# Reading a nanobody interface against an RNA helicase

The starting design is a 126-residue nanobody whose three binding loops, CDR1 to CDR3, sit against a largely helical patch of a gammaproteobacterial RNA helicase, possibly just one domain of that protein.

Target: MDVKSLAAWMQLELEKQGCLYQDDVVDHAIKSCAEELLRENADGNQVIGRNTLDEFKKLNSETVVWVRPDKYWRFRVPEDEEGRDARG

Starting nanobody: QVQLQESGGGLVQAGGSLRLSCAASGNVDSILVTGWYRQAPGKERELVASINLLSTTNYADSVKGRFTISRDNAKNTVYLQMNSLKPEDTAVYYCAAIPKGQGGINTIDESHYNYWGQGTQVTVSS

Here is the predicted structure of the unmutated complex.
């Protein structure tokens, strides 16, 4: 599994479920023997690497937001502020 | 908006081969899944094959081992290679696509395919 295929999996899973938690992406990468695509954040937790996030961003052209408090992606709704980050 | 244009249909003898092409234009980056449907006279439209962003393919049981779906991203074109054709394969073949952004997608559910081509006739003579 490489950067582009993990990003595509993220898009497909988001489209299937309607939401996508980062913890589930991390778990998928581990189960797919692709831990090199993960990184440690400042708190020491495993998260998705920046290259994968960049590829994922290319796939959804601003239609997806990151919900920072709950650490998941969902589709944008009219109430969301501009940008890729949402408060909830 | 996405536009889909099929080509490559025609008349062929049983045991023969055809390759269908589905050229996409417009906002092609919005496509999540491309599929081929077919409809024989008096029958309901059925999914024949599909291909997603991971190039994962799905086939109807009736065509497995005979048909191959593939994609050329540089040309924004999806192909259906149809080998060992049978008279039962006679139908209008439609290219269809599921766009990104809907959520709750089921790739075998015809209602999730929002874009459709005009169809191309495939006739297999005995």
């Amino acid at each position: 599994m490489d950067v582009k295929s993990l990003a595509a999996w993220m898009q497909l899973e988001l489209e299937k479920q309607g939401c996508l938690y980062q913890d589930d992406v991390v778990d998928h990468a581990i189960k797919s023997c692709a831990e090199e695509l993960l990184r440690e954040n400042a708190d020491g937790n495993q998260v998705i690497g920046r290259n994968t996030l960049d590829e994922f961003k290319k796939l959804n052209s601003e239609t997806v937001v990151w919900v920072r408090p709950d650490k998941y992606w969902r589709f944008r709704v009219p109430e969301d502020e501009e940008g890729r980050d949402a408060r909830g | 908006q996405v536009q889909l244009q099929e080509s490559g249909g025609g008349l062929v003898q049983a045991g023969g081969s055809l390759r269908l092409s589905c050229a996409a234009s417009g906002n092609v980056d919005s496509i999540l899944v491309t599929g081929w449907y077919r409809q024989a006279p008096g029958k309901e439209r059925e999914l024949v094959a599909s291909i997603n962003l991971l190039s994962t393919t799905n086939y109807a049981d009736s065509v497995k081992g005979r048909f191959t779906i593939s994609r050329d991203n540089a040309k924004n074109t999806v192909y259906l290679q149809m080998n060992s054709l049978k008279p039962e394969d006679t139908a209008v073949y439609y290219c269809a696509a599921i766009p990104k952004g809907q959520g709750g997608i089921n790739t075998i559910d015809e209602s999730h395919y929002n874009y459709w081509g005009q169809g191309t006739q495939v006739t297999v003579s005995s």

Numbering runs sequentially along each chain, without an antibody scheme. All structures and outcomes here come from computation, and no affinity has been measured.

In CDR1, the nanobody's Leu32 rests on target Leu12 and Glu15. In CDR2, Asn52, Leu53 and Leu54 gather around Leu12, with Leu53 also reaching Gln11 and Leu54 covering Ser5, Ala8 and Trp9. In CDR3, Lys100 hydrogen-bonds to the backbone of target Leu59, while the backbone from Gly101 to Ile105 bonds to Glu15. Each round substitutes nanobody residues in the best design so far and is judged against it.

## Round 1

What happens when L32A shortens a CDR1 side chain and G101T adds one in CDR3?

Prediction: Binding is greatly reduced, and no reliable pose emerges. Alanine probably cannot cover target Leu12 and Glu15 as leucine does, and threonine may restrict the backbone that bonds to Glu15.

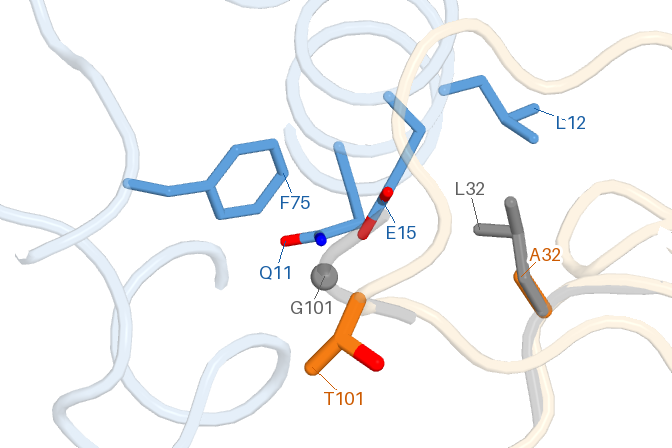
L32A and G101T are overlaid on the earlier pose near Leu12 and Glu15, with old side chains gray, new ones orange and target residues blue. Dashes in these pictures mark polar contacts in a single prediction; the text counts only contacts that most of the models share.

## Round 2

How does the design respond to N52D in CDR2 with K100P in CDR3?

Prediction: Binding is reduced. Asp52 still rests on target Leu12, but Pro100 cannot donate lysine's hydrogen bond to Leu59 and only grazes the surface, a plausible cause. The nanobody's Leu53 also shifts from Gln11 and Leu12 to Ala8 and Leu59.

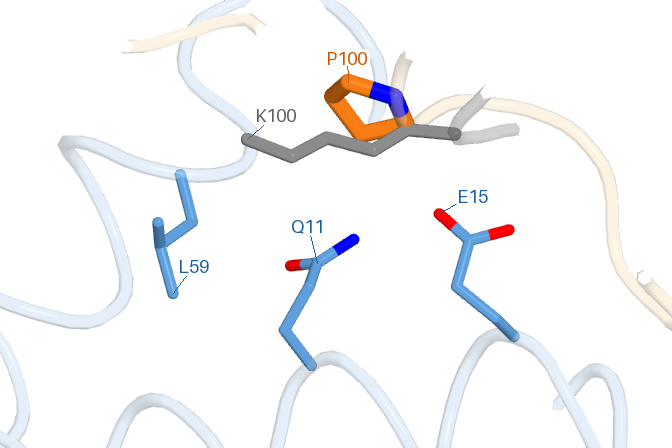
K100P is shown beside target Gln11, Glu15 and Leu59.

## Round 3

What do G104L and I105F, two larger CDR3 side chains, do?

Prediction: Binding is sharply reduced. Leu104 reaches target Gln17 but loses glycine's backbone bond to Lys16. Phe105 lies against Glu15 and Lys16, yet its backbone no longer bonds to Glu15, nor does that of Gly103. The bulk seems to distort the loop.

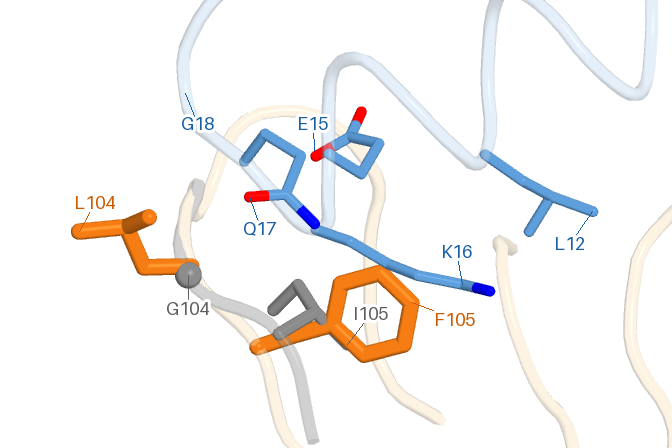
G104L and I105F appear with target Glu15, Lys16 and Gln17.

## Round 4

Where does pairing L54M with G104S lead?

Prediction: Binding is much reduced, with no dependable placement. Flexible methionine may fit the patch around target Trp9 less snugly than leucine, or serine may hinder the backbone bonds Gly104 makes to Glu15 and Lys16.

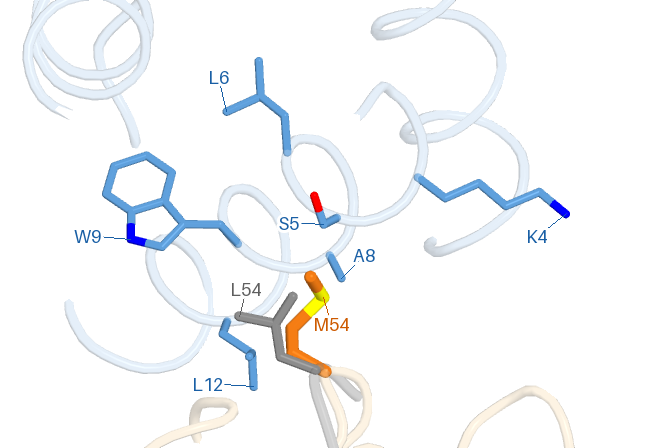
L54M is overlaid on the earlier pose near target Ala8, Trp9 and Leu12.

## Round 5

What follows from Q102T and D109N, both in CDR3?

Prediction: Binding is heavily reduced and the pose is uncertain. Gln102 bonds to target Glu15 through its backbone, and Asp109 has no lasting contact, so the contacts offer little explanation.

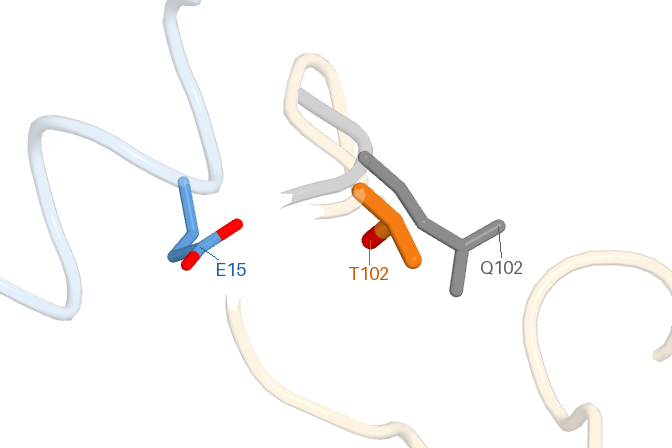
Q102T is shown near target Glu15.

## Round 6

What if isoleucine enters twice, through L53I and G101I?

Prediction: Binding is greatly reduced, leaving no trustworthy pose. Isoleucine branches close to the backbone, which could upset Leu53's fit against target Gln11 and Leu12, or Gly101's bond to Glu15.

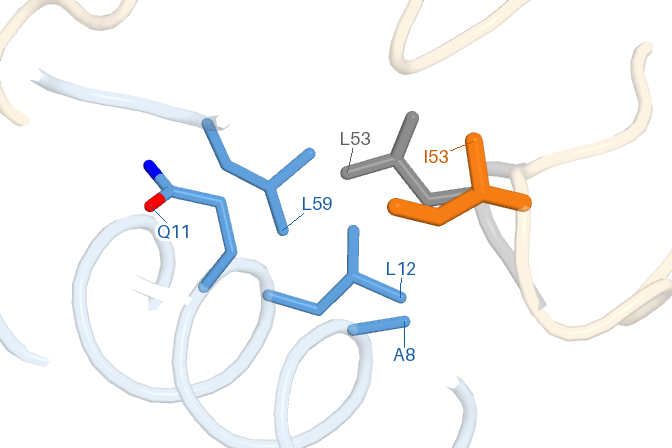
L53I appears beside target Ala8, Gln11 and Leu12.

## Round 7

How do the smaller polar residues of Q102N and I105T fare?

Prediction: Binding is strongly reduced, and the nanobody finds no convincing position. Both original residues bond to target Glu15 through their backbones. Ile105 also lies against it, offering nonpolar surface that threonine would partly remove.

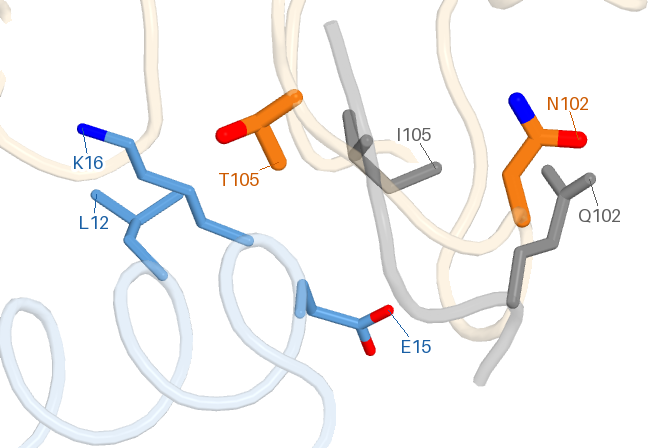
I105T and Q102N are shown with target Leu12, Glu15 and Lys16.

## Round 8

What comes of two tyrosines, L54Y and Q102Y?

Prediction: Binding is much reduced, without a reliable pose. A ring may fit poorly where Leu54 meets target Ala8, Trp9 and Leu12, though the substitution at 102 could equally disturb the bond to Glu15.

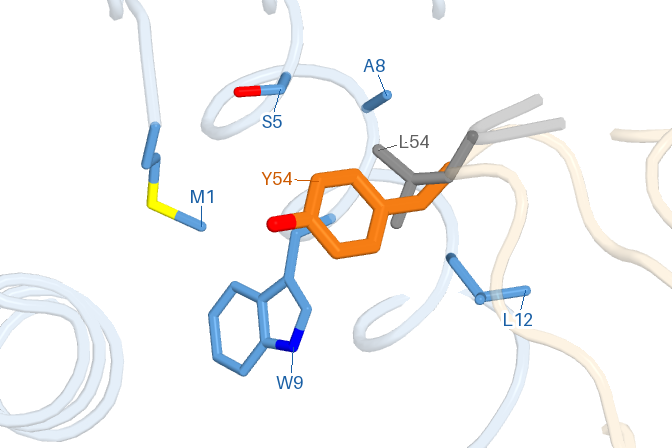
L54Y appears near target Ser5, Ala8, Trp9 and Leu12.

## Round 9

What is the effect of I105L with N114K in CDR3?

Prediction: Binding is improved, and both substitutions carry forward. Leu105 keeps its backbone bond and packing with target Glu15 and now reaches Lys16, although Gln102 and Gly103 lose their bonds to Glu15. Leucine may better match the carbon stretches of those charged side chains. Position 114 makes no lasting contact before or after, but an indirect contribution remains possible.

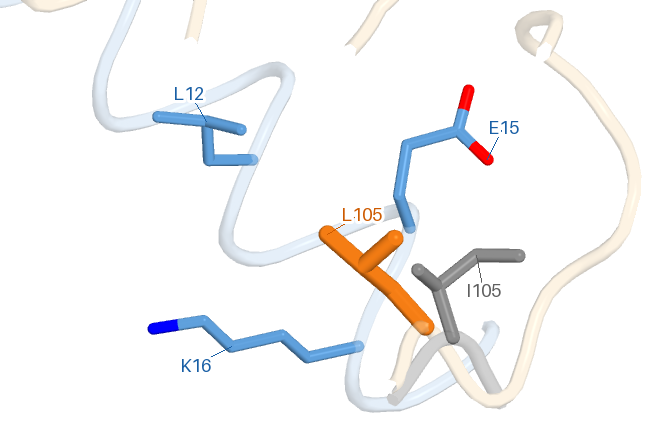
I105L is shown against target Leu12, Glu15 and Lys16.

## Round 10

What happens when G101Q and G104P replace two loop glycines?

Prediction: Binding is severely reduced, with no clear pose. Both glycines bond to target Glu15 through the backbone. Proline lacks a backbone amide hydrogen, and either substitution narrows the shapes the loop can take.

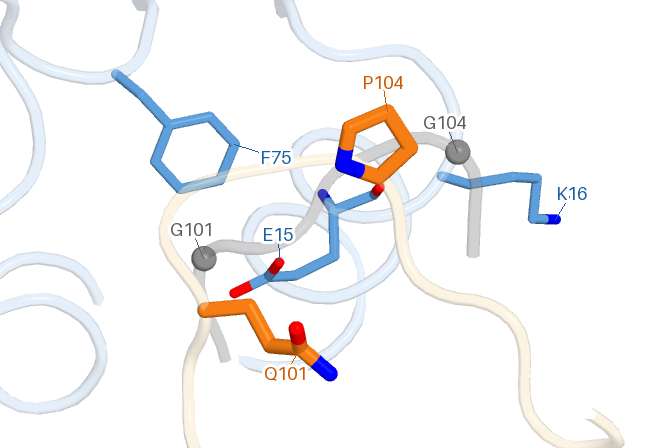
G101Q and G104P appear with target Glu15, Lys16 and Phe75.

## Round 11

How do neighboring leucines, P99L and K100L, change things?

Prediction: Binding is improved, making this the best design so far. Leu100 trades lysine's hydrogen bond for packing against target Gln11 and Leu59. Gly103 regains its bond to Glu15, and Leu53 moves from Gln11 to Ala8. Nonpolar contact plausibly suits Leu59, while Leu99, off the target like the proline before it, may relax the loop.

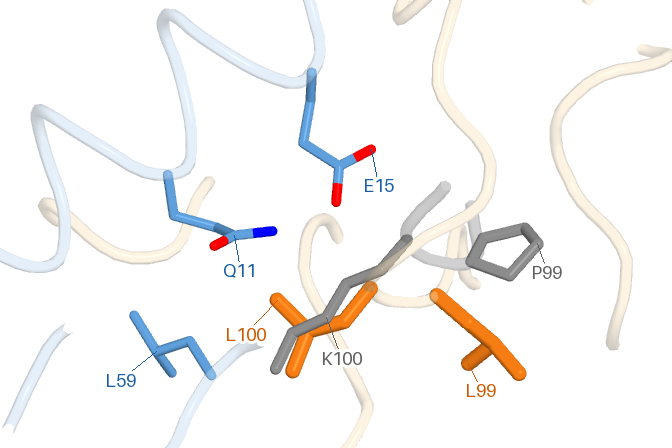
K100L and P99L are shown near target Gln11, Glu15 and Leu59.

## Round 12

What do L100Y and G101L do to this loop?

Prediction: Binding is greatly reduced. Tyr100 leaves target Gln11 and Leu59 for Thr63, and Leu32 loses Leu12. Leu101 keeps its backbone bond and rests on Glu15, while Gln102 reaches Phe75 and Leu53 and Leu105 gain Leu12. These gains apparently cannot offset the rearrangement.

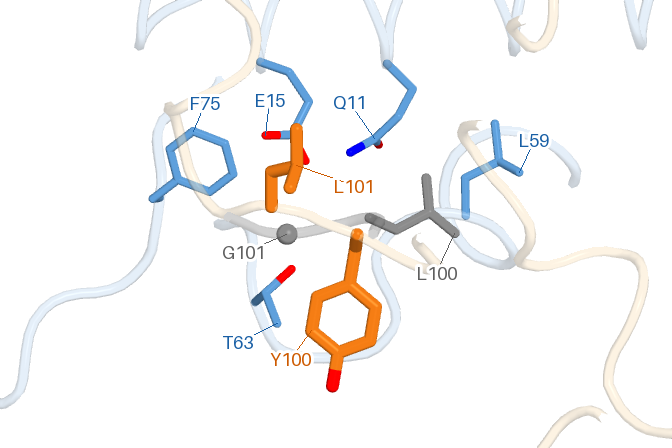
L100Y and G101L appear with target Glu15, Leu59, Thr63 and Phe75.

## Round 13

And the smaller, branched pair L100V and G101T?

Prediction: Binding is sharply reduced. Val100 only brushes target Gln11 and Leu59, perhaps being too short. Thr101 adds a side-chain hydrogen bond to Glu15, yet contact with Lys16 passes from Leu105 to Asn106, suggesting a shifted loop.

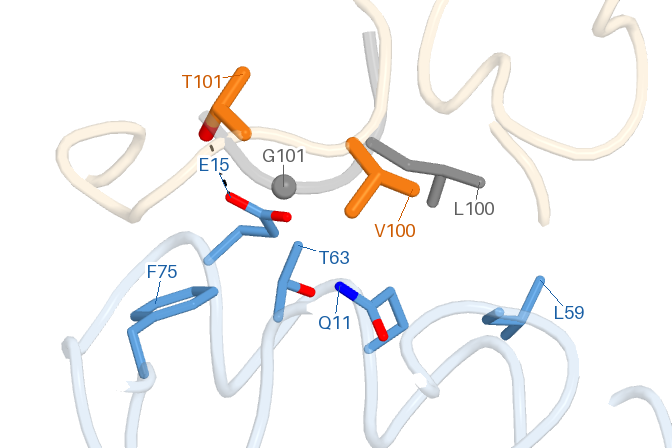
L100V and G101T are shown near target Gln11, Glu15 and Leu59.

## Round 14

What about L100W together with G101N?

Prediction: Binding is far reduced. Trp100 spreads across target Gln11, Glu15, Leu59, Asn60, Ser61 and Thr63 and bonds to Leu59's backbone. Asn101 retains the bond to Glu15, and Leu32 gains Gln11. These contacts do not explain the loss, though every variant replacing Gly101 has fared badly.

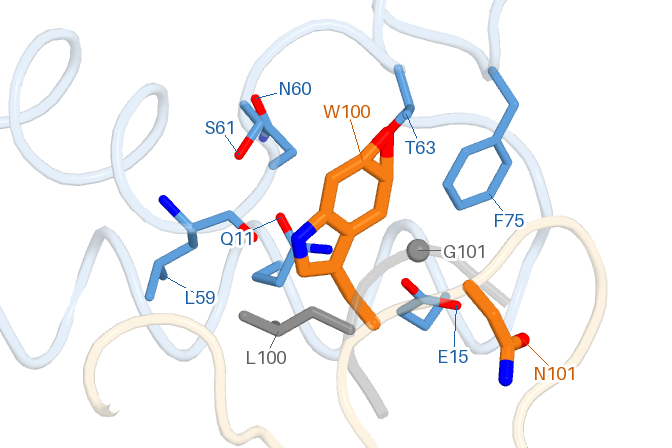
L100W and G101N appear with target Gln11, Glu15, Leu59 and Thr63.

## Round 15

How do L32I in CDR1 and N52R in CDR2 play out?

Prediction: Binding is strongly reduced, and the pose cannot be trusted. Both original residues touch target Leu12. Long, charged arginine may crowd that nonpolar spot, or isoleucine's different branching may spoil the fit.

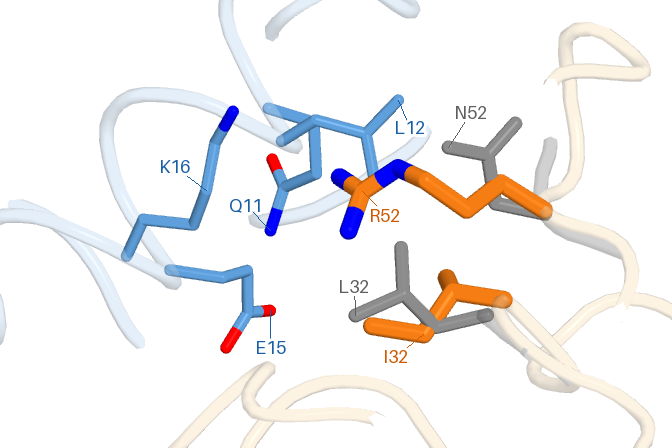
L32I and N52R are overlaid on the earlier pose near target Leu12 and Glu15.

## Round 16

What results from N58D in CDR2 with the reversal L105I?

Prediction: Binding is reduced. Ile105 holds target Glu15 but loses Lys16, mirroring round 9 and supporting a preference for leucine. Position 58 stays off the target, although its new charge could matter too.

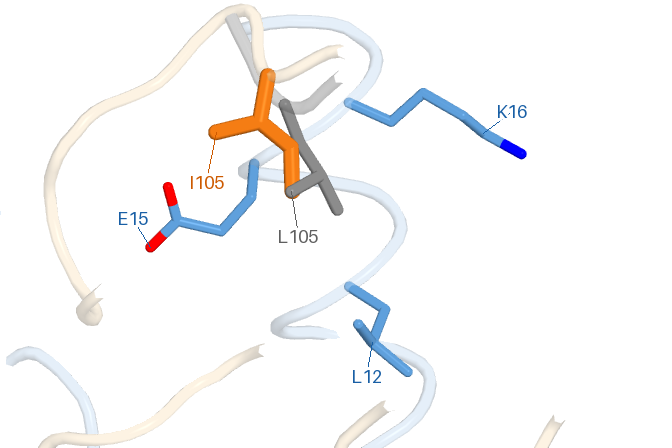
L105I is shown beside target Leu12, Glu15 and Lys16.

## Round 17

How does the loop take the rings of Q102H and L105Y?

Prediction: Binding is greatly reduced. Tyr105 preserves leucine's contacts with target Glu15 and Lys16, His102 gains a backbone bond to Glu15, and Leu53 moves from Ala8 to Leu12. Nothing here clearly accounts for the drop.

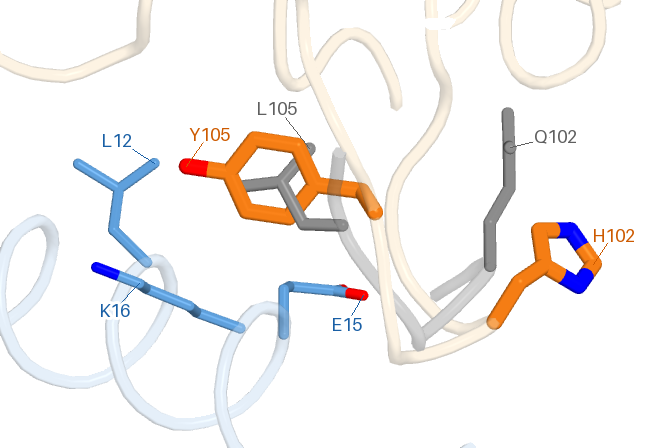
L105Y and Q102H appear with target Leu12, Glu15 and Lys16.

## Round 18

What does N52D do alongside H112N in CDR3?

Prediction: Binding is improved, and both substitutions stay. Asp52 rests on target Leu12 as asparagine does, and position 112 remains off the target, so the contacts leave the gain unexplained. The result does suggest that proline was the likelier problem in round 2.

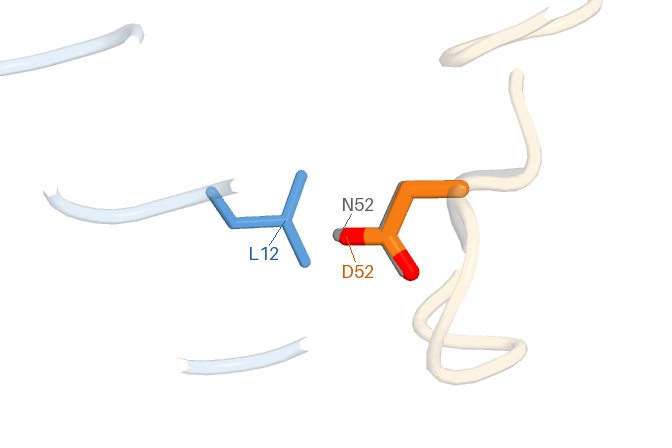
N52D is shown against target Leu12.

## What the predictions favor

The best design overall carries N52D, P99L, K100L, I105L, H112N and N114K. Its predicted binding is greatly improved over the start, and its modelled interface is confident.

Final nanobody: QVQLQESGGGLVQAGGSLRLSCAASGNVDSILVTGWYRQAPGKERELVASIDLLSTTNYADSVKGRFTISRDNAKNTVYLQMNSLKPEDTAVYYCAAILLGQGGLNTIDESNYKYWGQGTQVTVSS

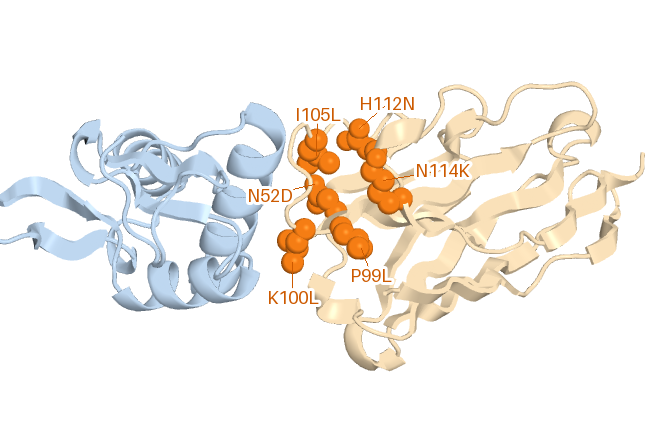
The whole final complex shows the target in pale blue, the nanobody in pale orange and the substituted side chains as orange spheres.

Every round pairs two substitutions, so preferences at single positions are inferences. The predictions favor leucines on the target's helical surface: Leu32 on Leu12 and Glu15, Leu53 on Ala8, Leu54 on Ser5, Ala8, Trp9 and Leu12, Leu100 on Gln11 and Leu59, and Leu105 on Glu15 and Lys16. At nanobody position 52, a compact aspartate or asparagine fits beside target Leu12.

They also favor a CDR3 backbone that hydrogen-bonds to target Glu15 from positions 101 through 105, with its glycines and Gln102 retained. They disfavor side chains at 101 or 104, aromatic rings at 54, 100, 102 or 105, and shorter or differently branched replacements for the interface leucines, even when a substitution adds contacts.